The residue to notice on this target is a phenylalanine on a helix, with a glutamate just before it and an aspartate one turn later: a greasy, aromatic spot edged with negative charge. The target is the transcriptional regulator CtsR from Tissierellia, and the binder is a small protein of three helices. Everything here, shapes and outcomes alike, is computed rather than measured: binding is predicted from how a model scores the interface.

Target: MSRSKLSNIIEEFLQDMMSETHDGMIEIQRNVLAEHFDCSPSQINYVLSTRFTPYKGYYIESRRGGGGYIRIIKVTVDEQEEDYRKILMDAVGNSITKDKGRHIVEGLVEEDIISTREARLIMSAIGDRSLSQVGEIDKNTIRASILQNILLIVLEQEG

Starting binder: SLAEEIAVRLAIKLVRLERDIKEKIPENPGDQKIYLEIFNQLMDVYFAIKKYLDKDSEAFRTLMRDVLRLIREFFRVIIEIARRQ

Modelled complex:
Amino acid sequence: MSRSKLSNIIEEFLQDMMSETHDGMIEIQRNVLAEHFDCSPSQINYVLSTRFTPYKGYYIESRRGGGGYIRIIKVTVDEQEEDYRKILMDAVGNSITKDKGRHIVEGLVEEDIISTREARLIMSAIGDRSLSQVGEIDKNTIRASILQNILLIVLEQEG
Amino acid sequence: SLAEEIAVRLAIKLVRLERDIKEKIPENPGDQKIYLEIFNQLMDVYFAIKKYLDKDSEAFRTLMRDVLRLIREFFRVIIEIARRQ
């Protein structure tokens, strides 16, 4: 990859990080970025010095504490709350088929969020046999309700 | 749709990455290999969002905000761990 093209990718990533902060400030470690992008720390410094200038409203601090890091500062006014949990809850929605439910559960296993044993229990609970006493439309609605409540537990965040 | 399936898969990956930042990193302070593994996966999600999701979609906006928030948290945690050592 050309040095110019890599600089643009690094710049775009850092600008994306800046745009999603509530206080207009991010902190990074040069070596972590350099290792990911397979480049020298000098390339990171080049991007910072040429693309994040005071003329563009950026202020760069190099700090020694915390293992050595760089602080990038720009004044912005933005504060929003978004959560990938909403994506998952919306994907289940108010109605879900067995196949789509299984896809979600399989993804949770693949990422080690739940065990294979837990997945088998969930799939049994939301399966057609467990819901055999209701019509097909009601099955999908009940399946969604069950899976939503399971996701609340699985996705619970305790600080 | 395919875009919805990708969005769900990426959201699930972010669930795990958030757990890694909160648990795996503090359990392995100073382990640069673990740090890089987690950062590479965060970046994989970041680039997957840009590659596969419609930039005007709600899924794009939500997942992009979340992955960037987690990348900020990743750096905050590793810097704080290093500061306390």
């Amino acid at each position: 990859m050309s040095r110019s093209k890599l600089s643009n990718i690094i710049e775009e990533f850092l600008q994306d990080m800046m745009s999603e902060t509530h206080d207009g400030m991010i902190e990074i470690q040069r070596n972590v970025l350099a290792e990911h992008f397979d480049c020298s720390p000098s390339q990171i410094n080049y991007v910072l010095s040429t693309r994040f200038t005071p003329y563009k409203g950026y202020y760069i601090e190099s700090r020694r504490g915390g293992g050595g890091y760089i602080r990038i500062i720009k004044v912005t006014v933005d504060e929003q709350e978004e959560d990938y949990r909403k994506i998952l809850m919306d994907a289940v929605g108010n109605s879900i088929t067995k196949d789509k439910g299984r896809h979600i559960v399989e993804g949770l296993v693949e990422e080690d969020i739940i065990s294979t044993r837990e997945a088998r229990l969930i799939m049994s609970a939301i399966g057609d046999r467990s819901l055999s006493q209701v019509g097909e439309i009601d099955k999908n609605t009940i399946r969604a309700s069950i899976l939503q409540n399971i996701l609340l537990i699985v996705l619970e965040q305790e600080g | 749709s395919l875009a919805e399936e990708i969005a769900v898969r990426l959201a699930i990956k972010l669930v795990r990455l958030e757990r890694d930042i909160k648990e795996k990193i503090p359990e392995n302070p100073g382990d640069q290999k673990i740090y890089l593994e987690i950062f590479n996966q965060l970046m994989d999600v970041y680039f997957a969002i840009k590659k596969y999701l419609d930039k005007d979609s709600e899924a794009f906006r939500t997942l992009m905000r979340d992955v960037l928030r987690l990348i900020r948290e990743f750096f905050r945690v590793i810097i704080e761990i290093a500061r306390r050592q």

That phenylalanine is the target's F13, between E12 and D16. Around it lie M17 and E20 on the same helix, V32, L33, H36 and F37 on another, and the strand and loop residues I26 to Q29, G66 and Y69. In the starting pose, the binder's helices 2 and 3 cover this surface, while helix 1 leans on a separate area around the target's I87 and L88. Each round below tests its swaps on the best design so far.

Round 1: F to A at position 75

F75 sits on the binder's helix 3, its ring against the target's E27, I28, Q29, V32 and L33. After F to A at position 75, the binder is predicted to bind more loosely, so F75 stays. The model no longer places A75 with confidence, so no new contacts can be read. The likely reason is size: alanine is too small to fill the space the ring held.

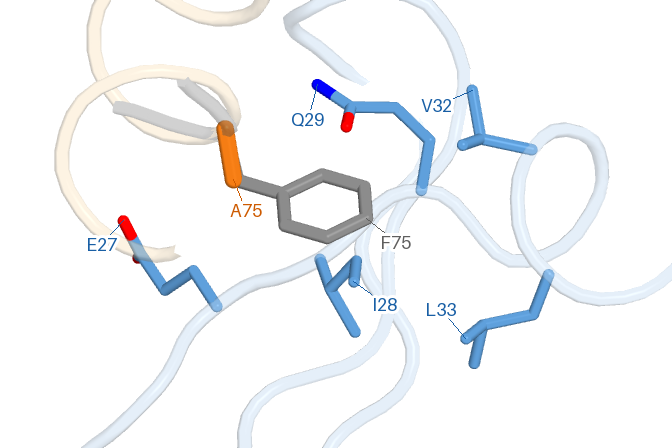
F to A at position 75, near the target's E27, I28, Q29, V32 and L33, with the old side chain in gray, the new one in orange and the target's residues in blue. Throughout, dashed lines are the polar contacts of just the one model drawn; a bond that most other predictions lack is treated as absent in the text.

Round 2: L to M at position 36 and R to M at position 72

L36, on helix 2, touches the target's E35. R72, on helix 3, lies along M17, T21 and I26 and hydrogen-bonds to the backbone of E20. The variant with both swaps is expected to bind the target more tightly than the best design so far, and it takes over that role. M36 now reaches V32 and H36 as well as E35, while M72 rests on M17, E20, T21 and I26. Methionine probably suits the greasy M17 and I26 better than a charged side chain does, but the swaps came together and cannot be credited separately.

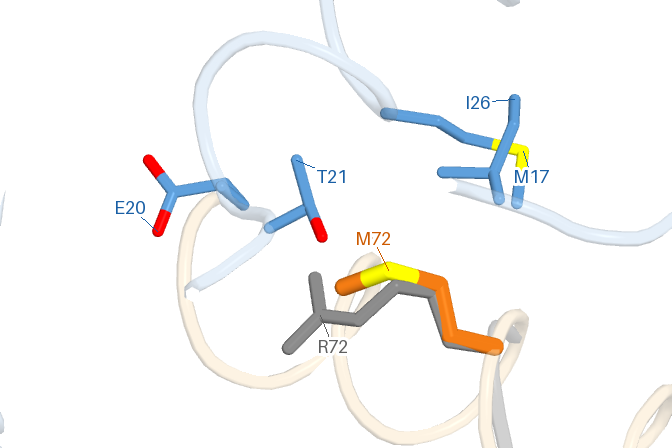
R to M at position 72, beside the target's M17, E20, T21 and I26.

Round 3: L to E at position 2 and N to D at position 40

L2, on helix 1, has no steady contact with the target. N40, on helix 2, hydrogen-bonds to the target's H36. Predicted binding affinity following the two swaps turns out higher, and both are carried forward. E2 still touches nothing steadily, and D40 keeps the bond to H36. The whole pose shifts, however, so the contacts don't show which swap helps, or why.

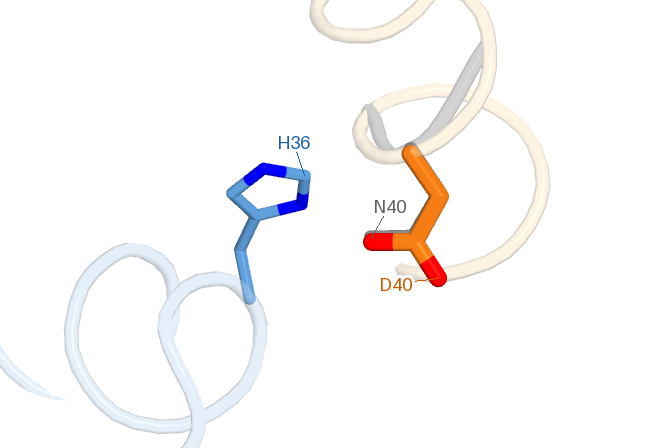
N to D at position 40, facing the target's H36.

Round 4: M to L at position 43 and A to T at position 82

M43, on helix 2, lies against the target's F13 and H36. A82, near the end of helix 3, meets G66. With both swaps in place, predicted binding deteriorates relative to the best design so far, which stays as it was. L43 and T82 touch the same target residues as before, so the contacts leave the loss unexplained, and neither swap can be blamed alone.

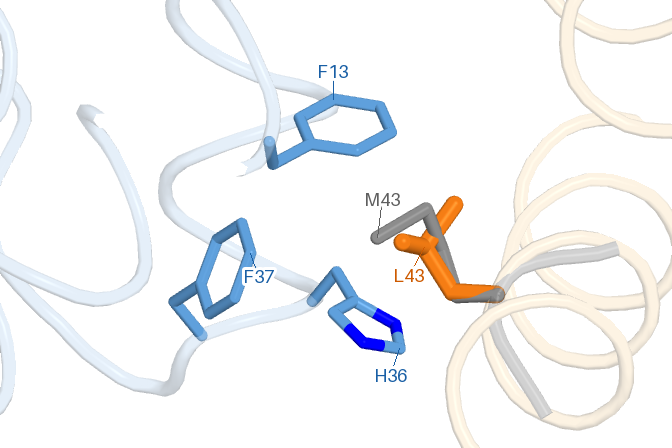
M to L at position 43, by the target's F13, H36 and F37.

Round 5: L to N at position 68

L68, on helix 3, nestles against the target's D16, M17 and E20. Swapped into the best design so far, N at position 68 is predicted to impair binding severely, and L68 stays. The model offers no trustworthy placement for N68. Asparagine is polar where leucine is greasy, which probably costs the packing against M17.

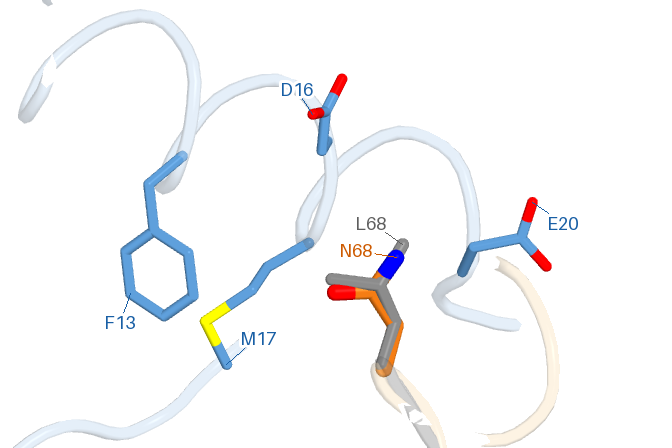
L to N at position 68, with the variant laid onto the earlier design's pose, near the target's F13, D16, M17 and E20.

Round 6: I to T at position 79

I79, on helix 3, packs against the target's Q29 and Y69. After I to T at position 79, looser binding is predicted, and the isoleucine is kept. T79 gains a hydrogen bond to Q29 and still touches Y69, while M43 picks up F37. The new bond apparently doesn't repay the loss of greasy surface, since threonine is the more polar side chain.

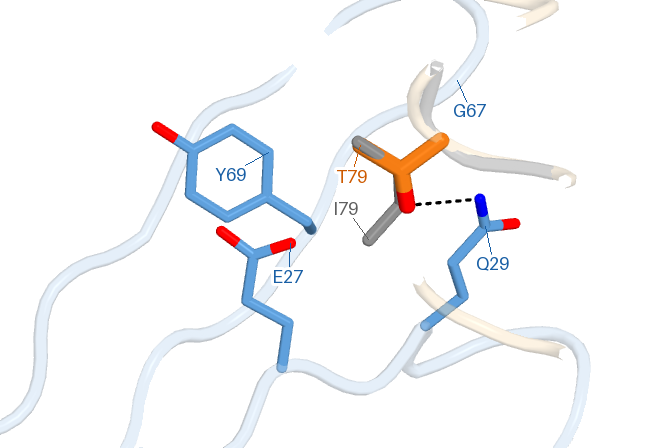
I to T at position 79, near the target's E27, Q29, G67 and Y69, with the old binder laid onto the new pose.

Round 7: R to P at position 83

R83, close to the end of the chain, rests on the target's G66, hydrogen-bonds to Y69 and sits near R71, which carries the same charge. The proline variant is expected to bind the target about as well as the best design so far, which doesn't change. P83 has no steady contact. Perhaps losing the bond to Y69 is offset by losing the crowding of two positive charges.

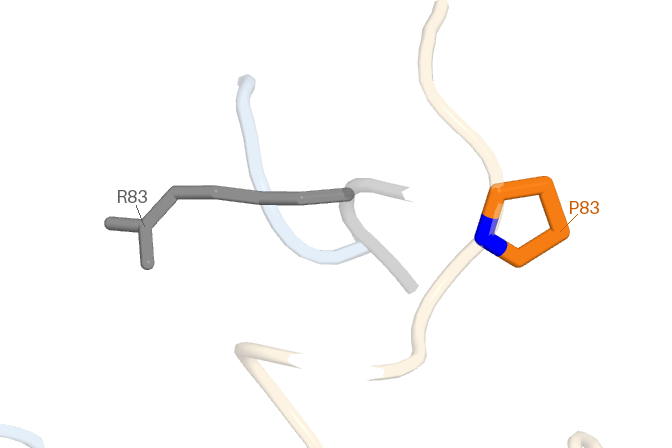
R to P at position 83, with the old binder laid onto the new pose and no target residue close enough to be drawn.

Round 8: Y to L at position 46

Y46, on helix 2, packs on the target's F13 and D16 and also hydrogen-bonds to D16. Predicted binding affinity following Y to L at position 46 turns out far lower, so the tyrosine stays. L46 has no placement the model trusts. Leucine has neither an aromatic ring to set against F13 nor a polar group to bond with D16, a likely reason for the loss.

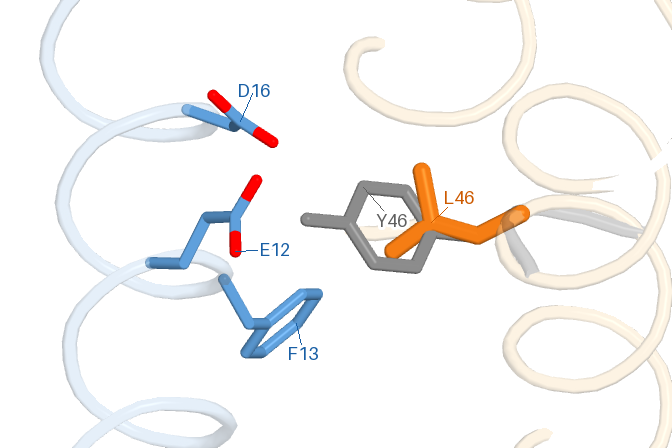
Y to L at position 46, with the variant laid onto the earlier design's pose, near the target's E12, F13 and D16.

Round 9: V to E at position 8

V8, on helix 1, makes no steady contact with the target. With V to E at position 8, predicted binding improves greatly, and this variant becomes the best design so far. E8 doesn't touch the target either. Elsewhere M43 gains F37, M72 gains I26, and R83 moves out of R71's way. These small changes don't account for so large an effect, which must be indirect if it is real.

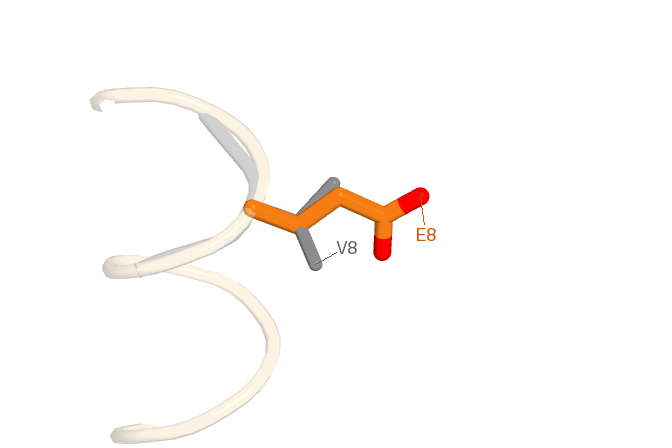
V to E at position 8, where no target residue is close enough to be drawn.

Round 10: F to M at position 75

F75 now lies against the target's E27, I28, Q29 and V32. Swapped into the best design so far, methionine here is not predicted to alter binding noticeably, and F75 is retained. M75 keeps I28, Q29 and V32 but gives up E27; the binder's Q32 gains a hydrogen bond to E35, and M72 loses I26. Methionine is also large and greasy, which probably lets it stand in for the ring.

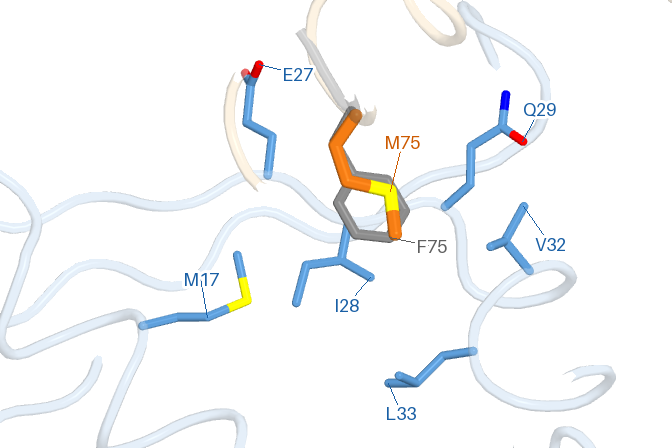
F to M at position 75, among the target's M17, E27, I28, Q29, V32 and L33.

Round 11: L to I at position 68 and R to Q at position 69

L68 packs on the target's D16, M17 and E20, and its neighbor R69 forms a salt bridge with E20. After these two swaps, the binder is predicted to bind about as before, and neither is adopted. I68 touches the same three residues, and Q69 hydrogen-bonds to the backbone of E20. K50 gains contact with E12, while M72 loses M17 and I26. Isoleucine matches leucine in size and greasiness, a plausible reason the packing survives.

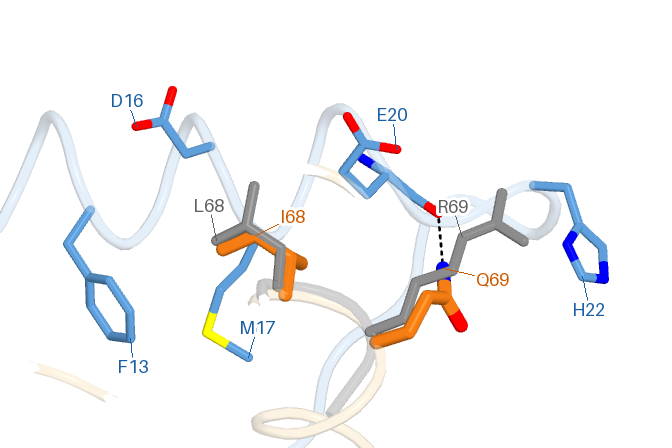
L to I at position 68 and R to Q at position 69, near the target's F13, D16, M17, E20 and H22.

Round 12: F to M at position 39 and R to K at position 83

F39, on helix 2, covers the target's V32, L33 and H36; R83 hydrogen-bonds to Y69. The variant with both swaps is expected to bind the target about as well as the best design so far, which remains in place. M39 keeps only V32, and K83 packs on G66 and Y69. F74 gains V32 and F75 gains L33, which may make up for some of the contact lost at position 39.

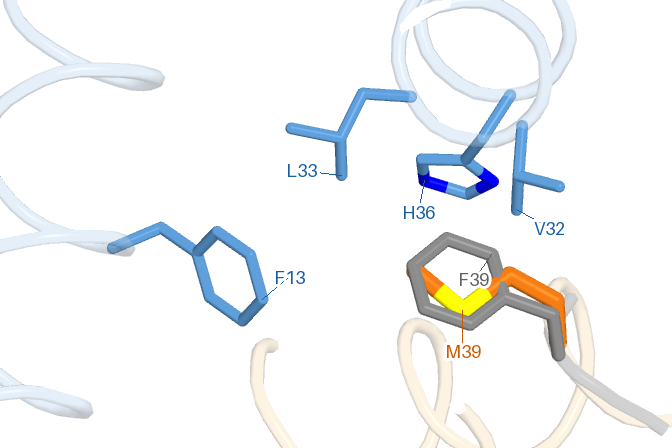
F to M at position 39, near the target's F13, V32, L33 and H36.

Round 13: K to A at position 50 and F to Y at position 75

K50, on helix 2, makes salt bridges with the target's E12 and D16, while F75 packs on E27, I28, Q29 and V32. Predicted binding affinity following the two swaps turns out far lower, and both are dropped. The binder takes a different pose, with A50 against Y59 and Y75 against Y55. Alanine has no charge to offer E12 and D16, a likely part of the problem, but tyrosine's share can't be separated.

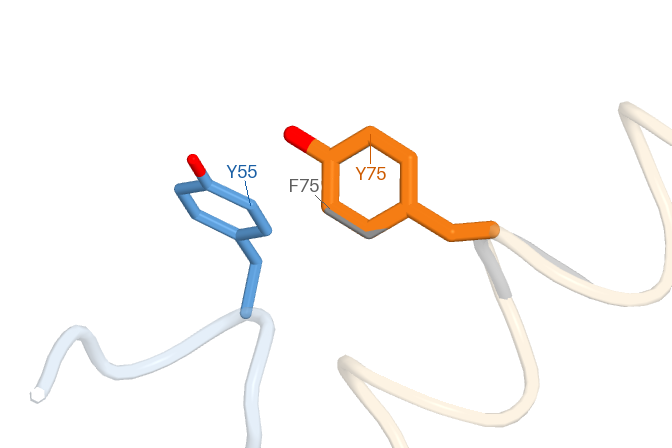
F to Y at position 75, by the target's Y55, with the old binder laid onto the new pose.

Round 14: M to Q at position 36

M36 packs on the target's V32, E35 and H36. With M to Q at position 36, predicted binding holds about level with the best design so far, and the methionine stays. Q36 keeps V32 and E35, loses H36, and hydrogen-bonds to the backbone of V32. F74 gains V32, and R83 again nears R71. The new bond may offset the greasy contact given up.

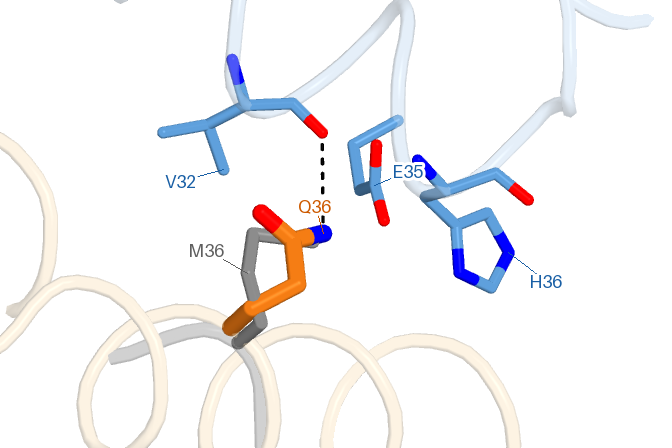
M to Q at position 36, beside the target's V32, E35 and H36.

Round 15: D to F at position 40 and R to Q at position 69

D40 hydrogen-bonds to the target's H36, and R69 forms its salt bridge with E20. Swapped into the best design so far, this pair is not predicted to alter binding noticeably, and D40 and R69 remain. F40 packs on H36, Q69 only grazes E20, and M43 loses F37. An aromatic ring can stack or pack where an acid had bonded, so H36 may accept either.

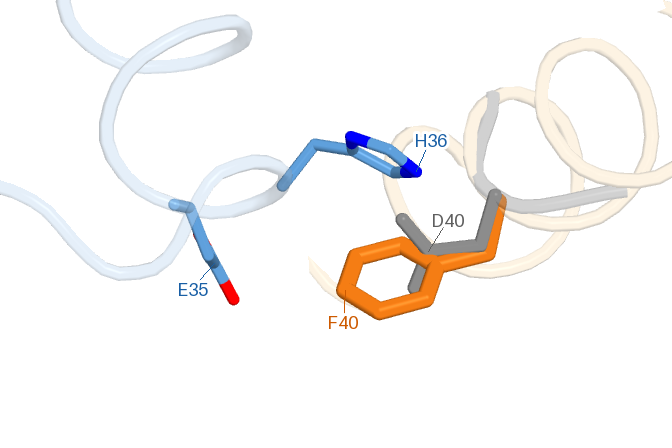
D to F at position 40, near the target's E35 and H36.

Round 16: F to I at position 39 and R to Q at position 69

F39 packs on the target's V32, L33 and H36, and R69 pairs with E20. After these swaps, predicted binding is about the same, and the best design so far is unchanged. I39 keeps V32 alone, Q69 hydrogen-bonds to the backbone of E20, and F75 gains L33. Isoleucine is still greasy, which probably suits V32.

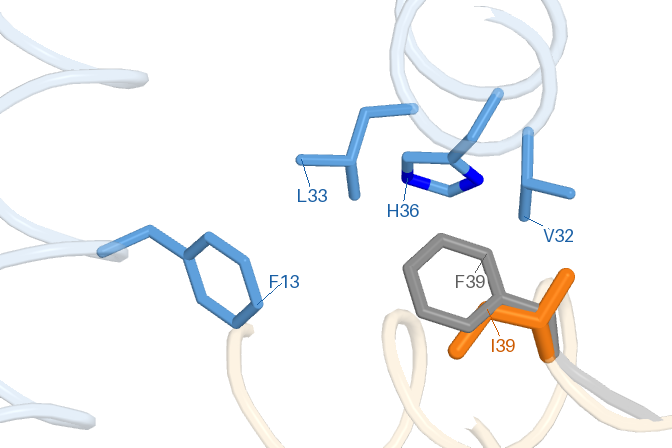
F to I at position 39, near the target's F13, V32, L33 and H36.

The design that remains

The best design overall is the one from round 9, carrying L2E, V8E, L36M, N40D and R72M. It is predicted to bind far better than the start, through helices 2 and 3; helix 1's early contacts are absent from its final interface.

Final binder: SEAEEIAERLAIKLVRLERDIKEKIPENPGDQKIYMEIFDQLMDVYFAIKKYLDKDSEAFRTLMRDVLRLIMEFFRVIIEIARRQ

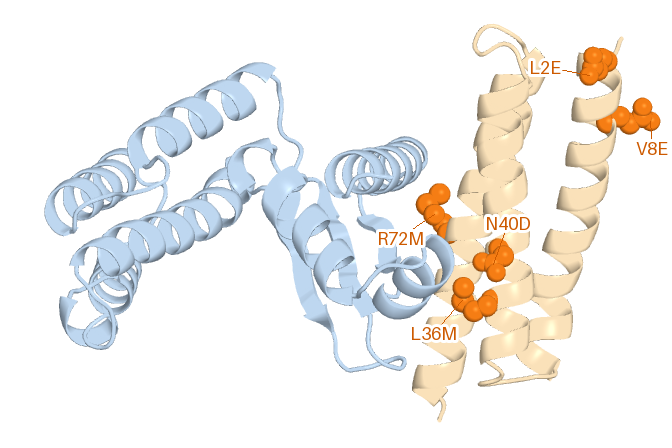
The whole final complex, with the target in pale blue, the binder in pale orange, and the side chains that differ from the start as orange spheres.

What this target asks of a binder

The predictions favor a tyrosine at position 46, set against F13 and bonded to D16; leucine there costs a great deal. Position 68 wants a greasy side chain beside M17: leucine serves, isoleucine seems to, and asparagine fails badly. Position 75 wants bulk against I28, Q29 and V32, from phenylalanine or methionine, not alanine. At position 79, isoleucine is favored over threonine.

Some lessons are less certain because swaps came together. Lysine at position 50 answers the acids E12 and D16, and losing it coincided with a sharp drop, but F75 changed too. Methionine at position 72 suits the greasy M17 and I26, though it arrived with the swap at position 36. M43 and A82 are safest left alone, since changing both did harm.

Positions 36, 39, 40, 69 and 83 look forgiving, at least for the swaps tried. The thing to avoid is trading away greasy bulk at positions 68, 75 and 79, where a smaller or more polar side chain is predicted to cost binding. And a residue far from the interface still deserves attention: the large gain predicted for glutamate at position 8 came without any contact of its own.